Target, the Salmonella enterica type III secretion chaperone LcrH/SycD: MKKDPTLQQAHDTMRFFRRGGSLRMLLDDDVTQPLNTLYRYAMQLMEVKEFAGAARLFQLLTIYDAWSFDYWFRLGECCQAQKHWGEAIYAYGRAAQIKIDAPQAPWAAAECYLACG

Starting antibody Fv: VH: QVHLEESGGGLVKPGGSLRLSCVASGFTFSDSFMSWIRQAPGKGLEWLSYIVDDVVISSNADSMKGRFTISRDNARSSLYLQVHSLRVEDTAVYYCARLRLLLPEGTLIFEHWGQGTLVTVSS VL: QSALTQPPSASGTPGQRVTISCSGSSSNIGSNPVHWYQQLPGTAPKLLIYSNNNRPSGVPDRFSGSRSGTSASLAISGLRSEDEADYYCAALVRKSLRIVFGTGTKVTVL

Predicted structure:
């Protein structure tokens, strides 16, 4: 049987952190590649359910680009996974303002409203 | 009840190295953005670096050019600054500070400060 | 090296209004909120004004701030002897995540 590549990537990431691995990076003014690497690292943290750490990195990314749908949406997902409903609704609200015709963010905010009552 | 306490300052000769420490209490250290700032005697504040989990953002001033390394140990609620190739102009009080992200503005404030540790670089 | 520019000093007599300017560029103050820190003699700085004009709990309402264009201003009305301190502005630099302080202003109460 072929292994699911997504499952294998998640297992590899978990082994990295269990062995005490860490990612250290320095951001330069004019290089977009460090930001793409930061985004991928935050996504990997989400995949291993390190939602608090991922949220902090997406918060940093929203400082860099407050008009990124992806940064706000991913921040919302991290907050929602932690059951931080107010913070999730706020982040999804920001994402919805950026892409007003995309239903993903308003729909996710509604899920958070229903979960917190 | 938030408390930040710096240590590791002292007298060092030019070319030497020092490791500064900051022990934090009264908040969840692992959730926080942490920073080092310095102030030369009679001079203004100079932001050096901050760290978010494993990610470091540092000043790009020529005076700092790769000589300062920030790190953290969440198990010990501690922030560190390693200073290499010390120069007389590195003489300063070094402050540890807790940063807070403010939304919706998307900005950072130095919400809590330690009292600082003095580093003197002199021959 | 993009320190925000402040006058080195400002002074007034008790009861007067003192203002402190903070000049930057489109990449810092022009794009980002300004914060102010007070440093009393021999102590660490503390947050005084955040996001241009907001006071943290415990800061008297005689302290106020504003931002316009690439400049910001801190005003101290009803100057008191305990206001004698150094004052620093600070802001983020757009697209770099870096923080910059002003050069600092020493306020003297005459």
């Amino acid at each position: 049987m072929k292994k699911d590549p997504t499952l294998q990537q998640a297992h590899d990431t978990m082994r990295f952190f269990r062995r005490g691995g860490s990612l250290r990076m320095l951001l330069d003014d004019d290089v977009t590649q460090p930001l793409n690497t930061l985004y991928r690292y935050a996504m990997q943290l989400m995949e291993v359910k390190e939602f608090a750490g991922a949220a902090r990195l997406f918060q940093l990314l929203t400082i860099y680009d407050a008009w990124s749908f992806d940064y706000w949406f991913r921040l919302g997902e991290c907050c929602q996974a932690q059951k931080h409903w107010g913070e999730a609704i706020y982040a999804y609200g920001r994402a919805a303002q950026i892409k007003i015709d995309a239903p993903q963010a308003p729909w996710a905010a509604a899920e958070c409203y229903l979960a917190c009552g | 009840q938030v408390h930040l306490e710096e240590s590791g300052g002292g007298l060092v000769k030019p070319g030497g190295s020092l490791r500064l420490s900051c022990v934090a209490s009264g908040f969840t250290f692992s959730d926080s953005f942490m920073s080092w700032i310095r102030q030369a005697p009679g001079k203004g504040l100079e932001w050096l670096s901050y760290i978010v989990d494993d990610v470091v953002i540092s000043s790009n001033a020529d005076s700092m050019k790769g000589r300062f390394t920030i790190s953290r140990d969440n198990a010990r609620s501690s922030l560190y600054l390693q200073v290499h190739s010390l120069r007389v102009e590195d003489t300063a009080v070094y402050y540890c500070a807790r940063l807070r992200l403010l939304l919706p503005e998307g900005t950072l404030i130095f919400e809590h400060w330690g009292q600082g540790t003095l580093v003197t670089v002199s021959s | 090296q993009s320190a925000l520019t402040q006058p080195p000093s400002a002074s007034g007599t008790p009861g007067q209004r003192v203002t402190i300017s903070c000049s930057g560029s489109s990449s810092n103050i022009g794009s980002n909120p300004v914060h102010w820190y007070q440093q009393l003699p021999g102590t660490a700085p503390k947050l005084l004004i955040y996001s241009n004009n907001n006071r943290p709990s415990g800061v008297p309402d005689r302290f106020s701030g504003s931002r316009s264009g690439t400049s910001a201003s801190l005003a101290i009305s009803g100057l008191r002897s305990e206001d004698e301190a150094d004052y620093y502005c600070a802001a983020l630099v757009r697209k770099s995540l870096r923080i910059v302080f002003g050069t600092g202003t020493k306020v003297t109460v005459l």

The site was mostly helical, with nonpolar L60, I63 and Y64 flanked by R56. CDR-H2 lay against R56, L60, L38 and the L27 loop, CDR-H3 ran from I63 to W72 and Y90, and CDR-L3 covered Y64. H: and L: mark the antibody's heavy and light chains, each numbered sequentially; unprefixed residues belong to the target.

All structures were modelled, and each effect came from comparing predicted interfaces, with nothing measured. Each step modified the parent, the best design up to that point.

## Step 1: H:Y50H

Predicted binding was sharply reduced by H:Y50H. The CDR-H2 tyrosine had rested against L60, and the variant could not be placed reliably on the target. The smaller, more polar histidine probably covered that leucine poorly.

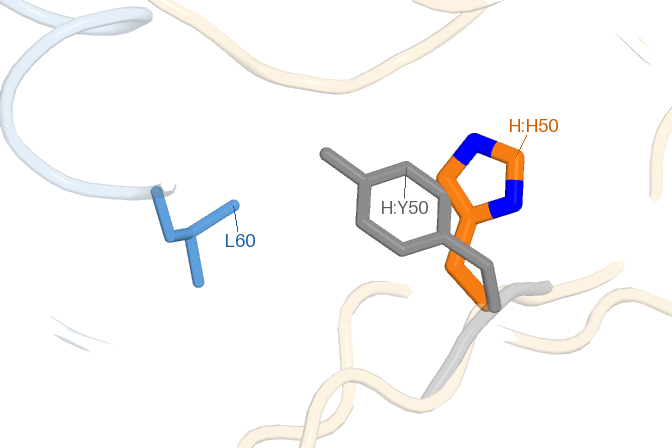
H:Y50H overlaid on the parent's pose near L60, with the old side chain gray, the new one orange and the target blue. Only one of the repeated predictions is pictured each time, with dashes for its possible hydrogen bonds; the description keeps to bonds found in a majority of the models.

## Step 2: H:I57Y/L:S96H

The calculation strongly disfavored H:I57Y/L:S96H. H:I57 had contacted L27, while L:S96 only grazed Y64. Either larger ring may have crowded the interface, but the binding mode became too uncertain to tell.

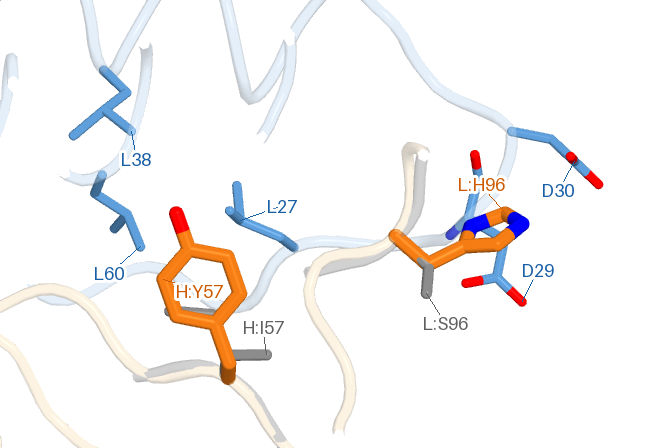
H:I57Y/L:S96H overlaid on the parent's pose, with L27, L38 and L60.

## Step 3: L:L92Q/L:L97V

L:L92Q/L:L97V was expected to reduce affinity greatly. In CDR-L3, L:L92 had been marginal to I63, whereas L:L97 spanned L60, I63 and Y64. No dependable complex emerged. Valine may have been too short, although the glutamine could also have contributed.

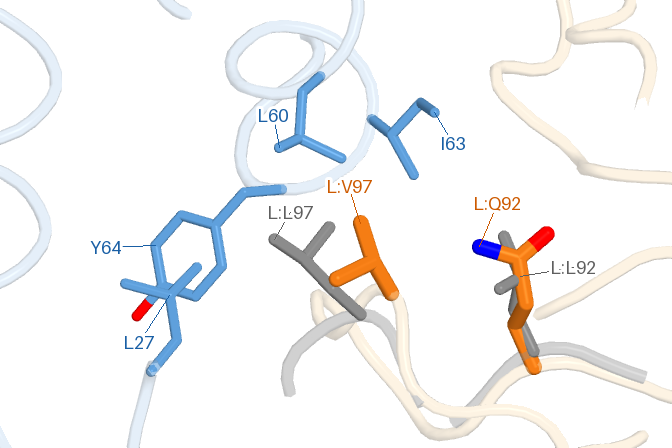
L:L92Q/L:L97V overlaid on the parent's pose, with L27, L60, I63 and Y64.

## Step 4: H:G106Y/L:L92N

H:G106Y/L:L92N was predicted to be very damaging. Both original residues had skimmed I63, and the variant's placement was unresolved. A tyrosine may have lacked room, or CDR-H3 may have needed glycine's flexibility; the asparagine's share was unknown.

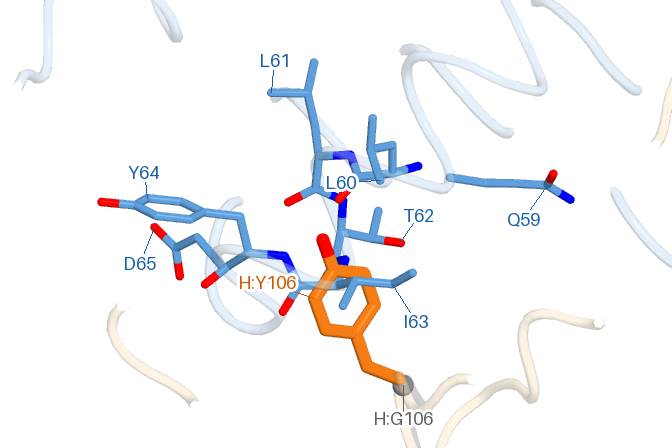
H:G106Y overlaid on the parent's pose beside target residues Q59 to D65.

## Step 5: H:G106Y/L:S96F

With H:G106Y/L:S96F, predicted binding was greatly reduced. Two small residues at the edges of I63 and Y64 became aromatic, and no reliable pose remained. Their light contacts had perhaps not signalled space to fill.

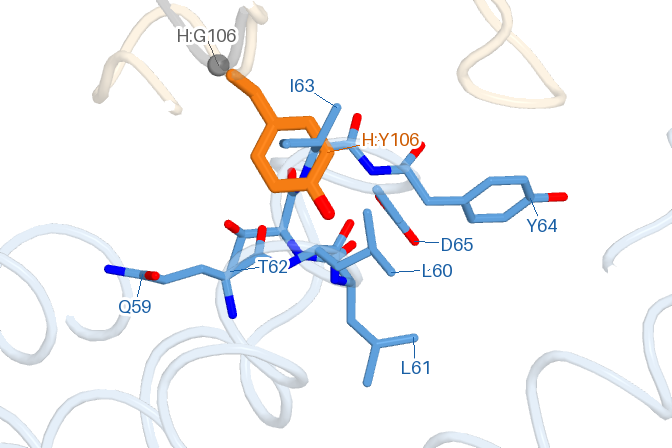
H:G106Y overlaid on the parent's pose, with I63, Y64 and neighboring target residues.

## Step 6: H:G106A/L:K95E

H:G106A/L:K95E was heavily disfavored by the calculation, leaving the complex ill defined. Even a methyl group might have disturbed the loop at H:G106. Alternatively, the shorter, negative glutamate may have been a poor substitute for the lysine that lay against Y64.

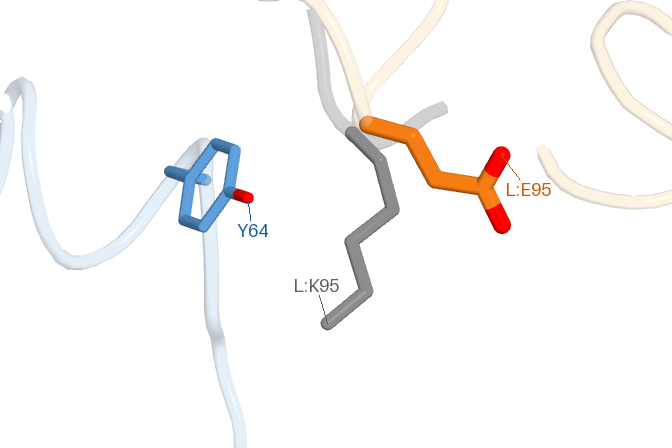
L:K95E overlaid on the parent's pose beside Y64.

## Step 7: H:L108K

A large reduction in affinity was expected from H:L108K. This CDR-H3 leucine had sat against I63, and the lysine variant found no convincing placement. Burying a charge against a nonpolar side chain was the likely cost.

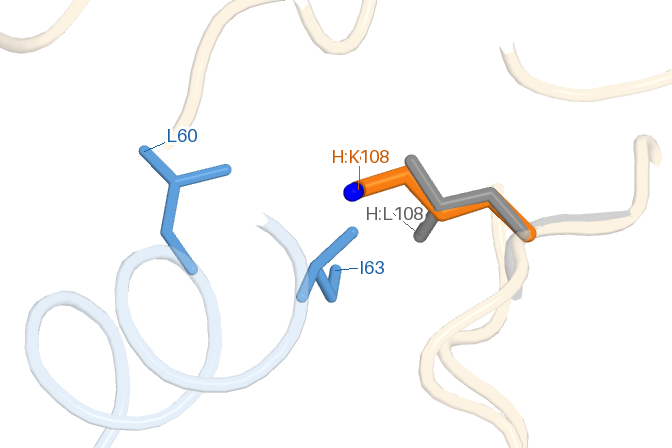
H:L108K overlaid on the parent's pose, with L60 and I63.

## Step 8: H:Y50K/H:D53L

H:Y50K/H:D53L was predicted to be severely damaging. It replaced the ring on L60 with a charged chain and removed an acid that had formed a salt bridge with R56. Either loss could explain the unsettled pose.

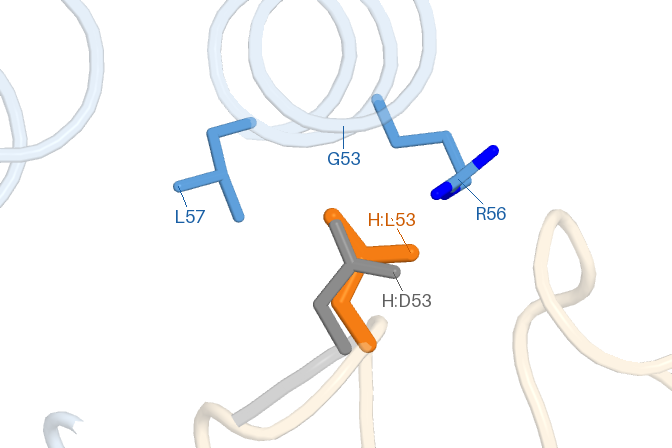
H:D53L overlaid on the parent's pose, with G53, R56 and L57.

## Step 9: L:L97I

Predicted binding was steeply reduced by L:L97I, and the pose became unreliable. Isoleucine matches leucine in size and greasiness but branches closer to the backbone. The fit among L60, I63 and Y64 therefore seemed to depend on shape.

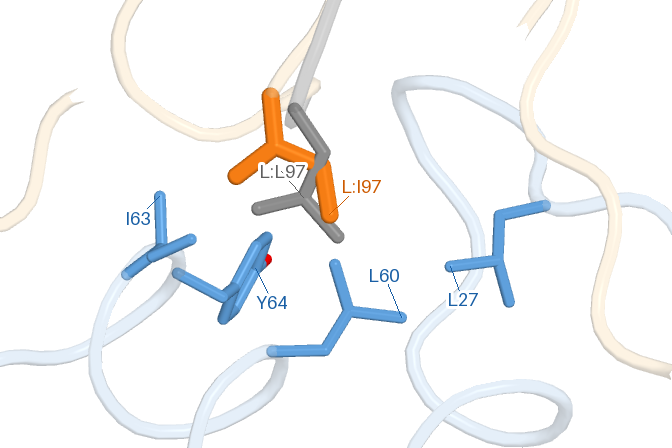
L:L97I overlaid on the parent's pose, with L27, L60, I63 and Y64.

## Step 10: L:L92R

L:L92R was predicted to be tolerated, with essentially no net effect. Where leucine had hardly reached I63, arginine lay against it and hydrogen-bonded to its backbone; H:V55 also gained contact with L23. The cost of desolvating arginine may have offset these gains. The starting design remained the parent.

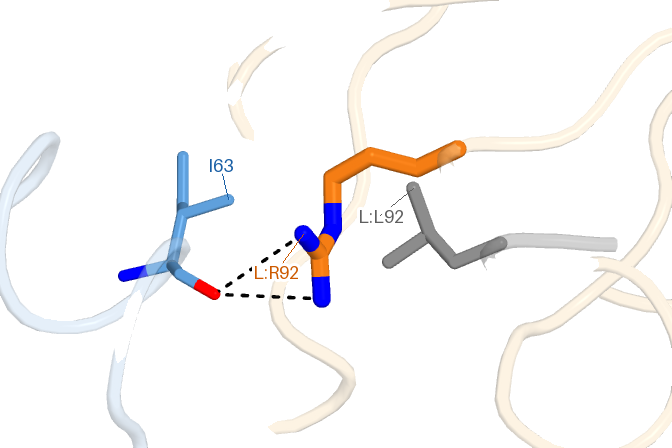
L:L92R beside I63.

## Step 11: H:P104G

H:P104G was strongly favored by the calculation. Proline had packed against Y90, while glycine only brushed Y90 and R94, but neighboring H:L103 gained contacts with Q59 and L75. Removing proline's backbone constraint probably let CDR-H3 seat that leucine better. This variant became the parent.

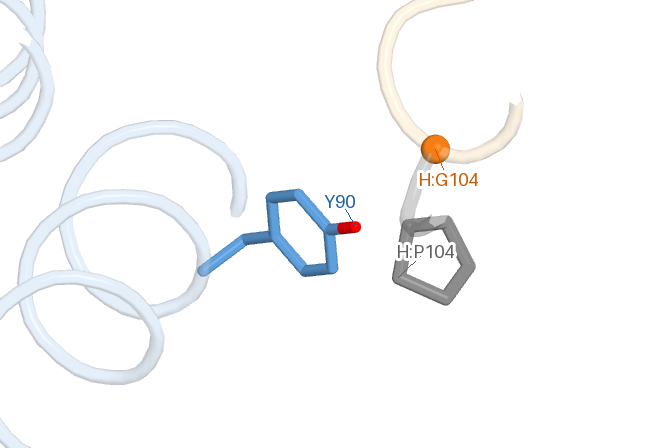
H:P104G beside Y90.

## Step 12: H:L101Y/L:K95R

H:L101Y/L:K95R was expected to enhance affinity. The CDR-H3 tyrosine kept leucine's contacts with Q59 and I63 and added a hydrogen bond to T62, while arginine, like lysine, lay against Y64. Elsewhere, H:L103 traded Q59 and W72 for E87, H:V52 and H:I57 gained contact with L60, and H:V55 lost L57. The hydrogen bond plausibly helped, but neither change was tested alone. Both were carried forward.

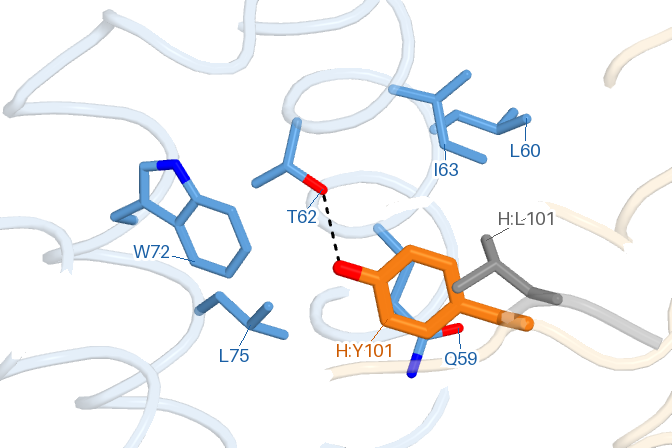
H:L101Y with Q59, T62, I63 and nearby W72 and L75.

## Step 13: H:V52L/L:S96G

The calculation ran strongly against H:V52L/L:S96G. H:V52 had fitted against R56 and L60, and L:S96 had lightly touched I63 and Y64. Leucine may have overfilled its space, or glycine loosened CDR-L3; no trustworthy pose was available to distinguish them.

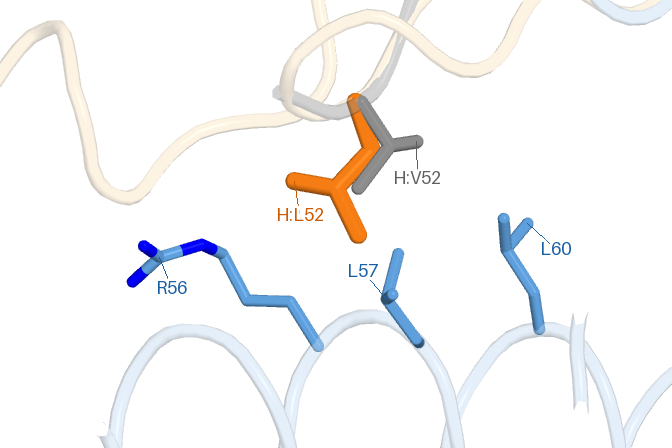
H:V52L overlaid on the parent's pose, with R56, L57 and L60.

## Step 14: H:V52P/L:L97M

H:V52P/L:L97M was predicted to be highly damaging, leaving the binding mode uncertain. Proline could have distorted CDR-H2 beside R56 and L60. Unbranched methionine might also have failed to reproduce leucine's fit among L27, L60, I63 and Y64.

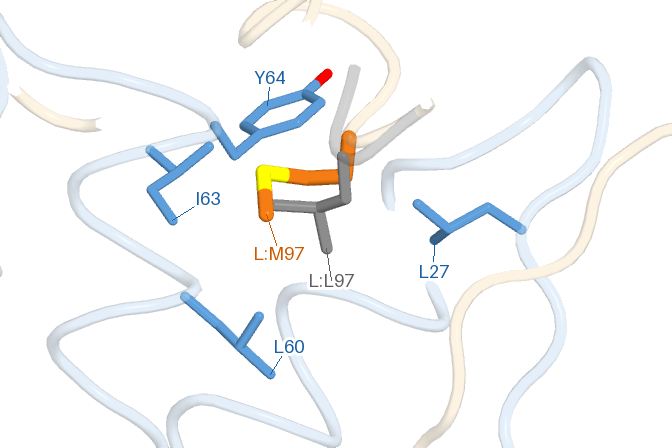
L:L97M overlaid on the parent's pose, with L27, L60, I63 and Y64.

## Step 15: H:R100A/H:G104V

Predicted binding was improved by H:R100A/H:G104V. The parent's H:G104 had by then formed a hydrogen bond from its backbone to Y90; valine kept it and added packing against that residue. H:V55 regained L57, and H:L103 regained W72. Valine probably restored nonpolar contact without proline's constraint. Neither H:R100 nor its replacement touched the target consistently, but an indirect effect could not be excluded. Both changes were kept.

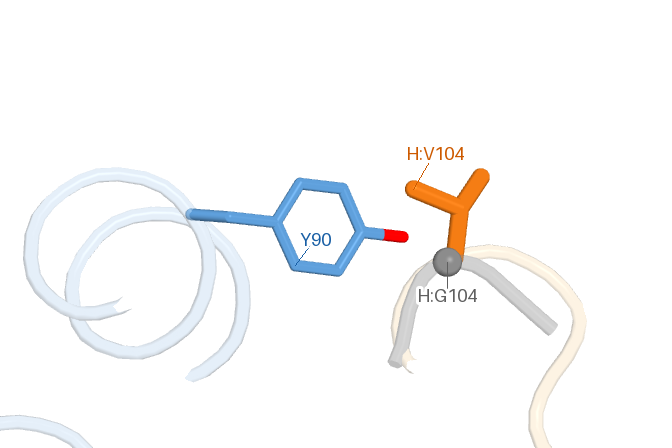
H:G104V beside Y90.

## The resulting design

Step 15 gave the best design, H:R100A/H:L101Y/H:P104V/L:K95R relative to the start. Its interface was modelled with confidence, and its predicted binding was greatly improved.

Final sequence: VH: QVHLEESGGGLVKPGGSLRLSCVASGFTFSDSFMSWIRQAPGKGLEWLSYIVDDVVISSNADSMKGRFTISRDNARSSLYLQVHSLRVEDTAVYYCARLAYLLVEGTLIFEHWGQGTLVTVSS VL: QSALTQPPSASGTPGQRVTISCSGSSSNIGSNPVHWYQQLPGTAPKLLIYSNNNRPSGVPDRFSGSRSGTSASLAISGLRSEDEADYYCAALVRRSLRIVFGTGTKVTVL

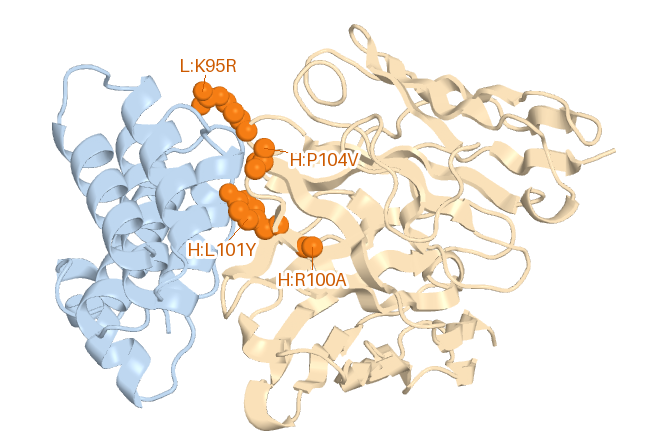
The final complex, with the target pale blue, the antibody pale orange and side chains that differ from the start as orange spheres.

## What the predictions favored

The predictions favored closely fitted nonpolar cover over L60, I63 and Y64: tyrosine at H:50 and leucines at H:108 and L:97, each sensitive to a single substitution. Around this core, H:V52, H:V55 and H:I57 covered L60, L38 and L27, respectively, and H:D31 and H:D53 paired with R56. H:D54 hydrogen-bonded to Y41, and L:R98 to the L27 backbone.

The gains all involved CDR-H3. The preferred arrangement had a tyrosine at H:101 reaching T62, leucine at H:103 against W72 and Y90, and a compact residue other than proline at H:104. A long, basic side chain at L:95 accompanied it on Y64.

The predictions argued against charge or added polarity in the nonpolar core, and against even a conservative reshaping of L:L97. Replacing H:V52, H:G106 or L:S96 also called for caution, although that evidence came only from paired changes.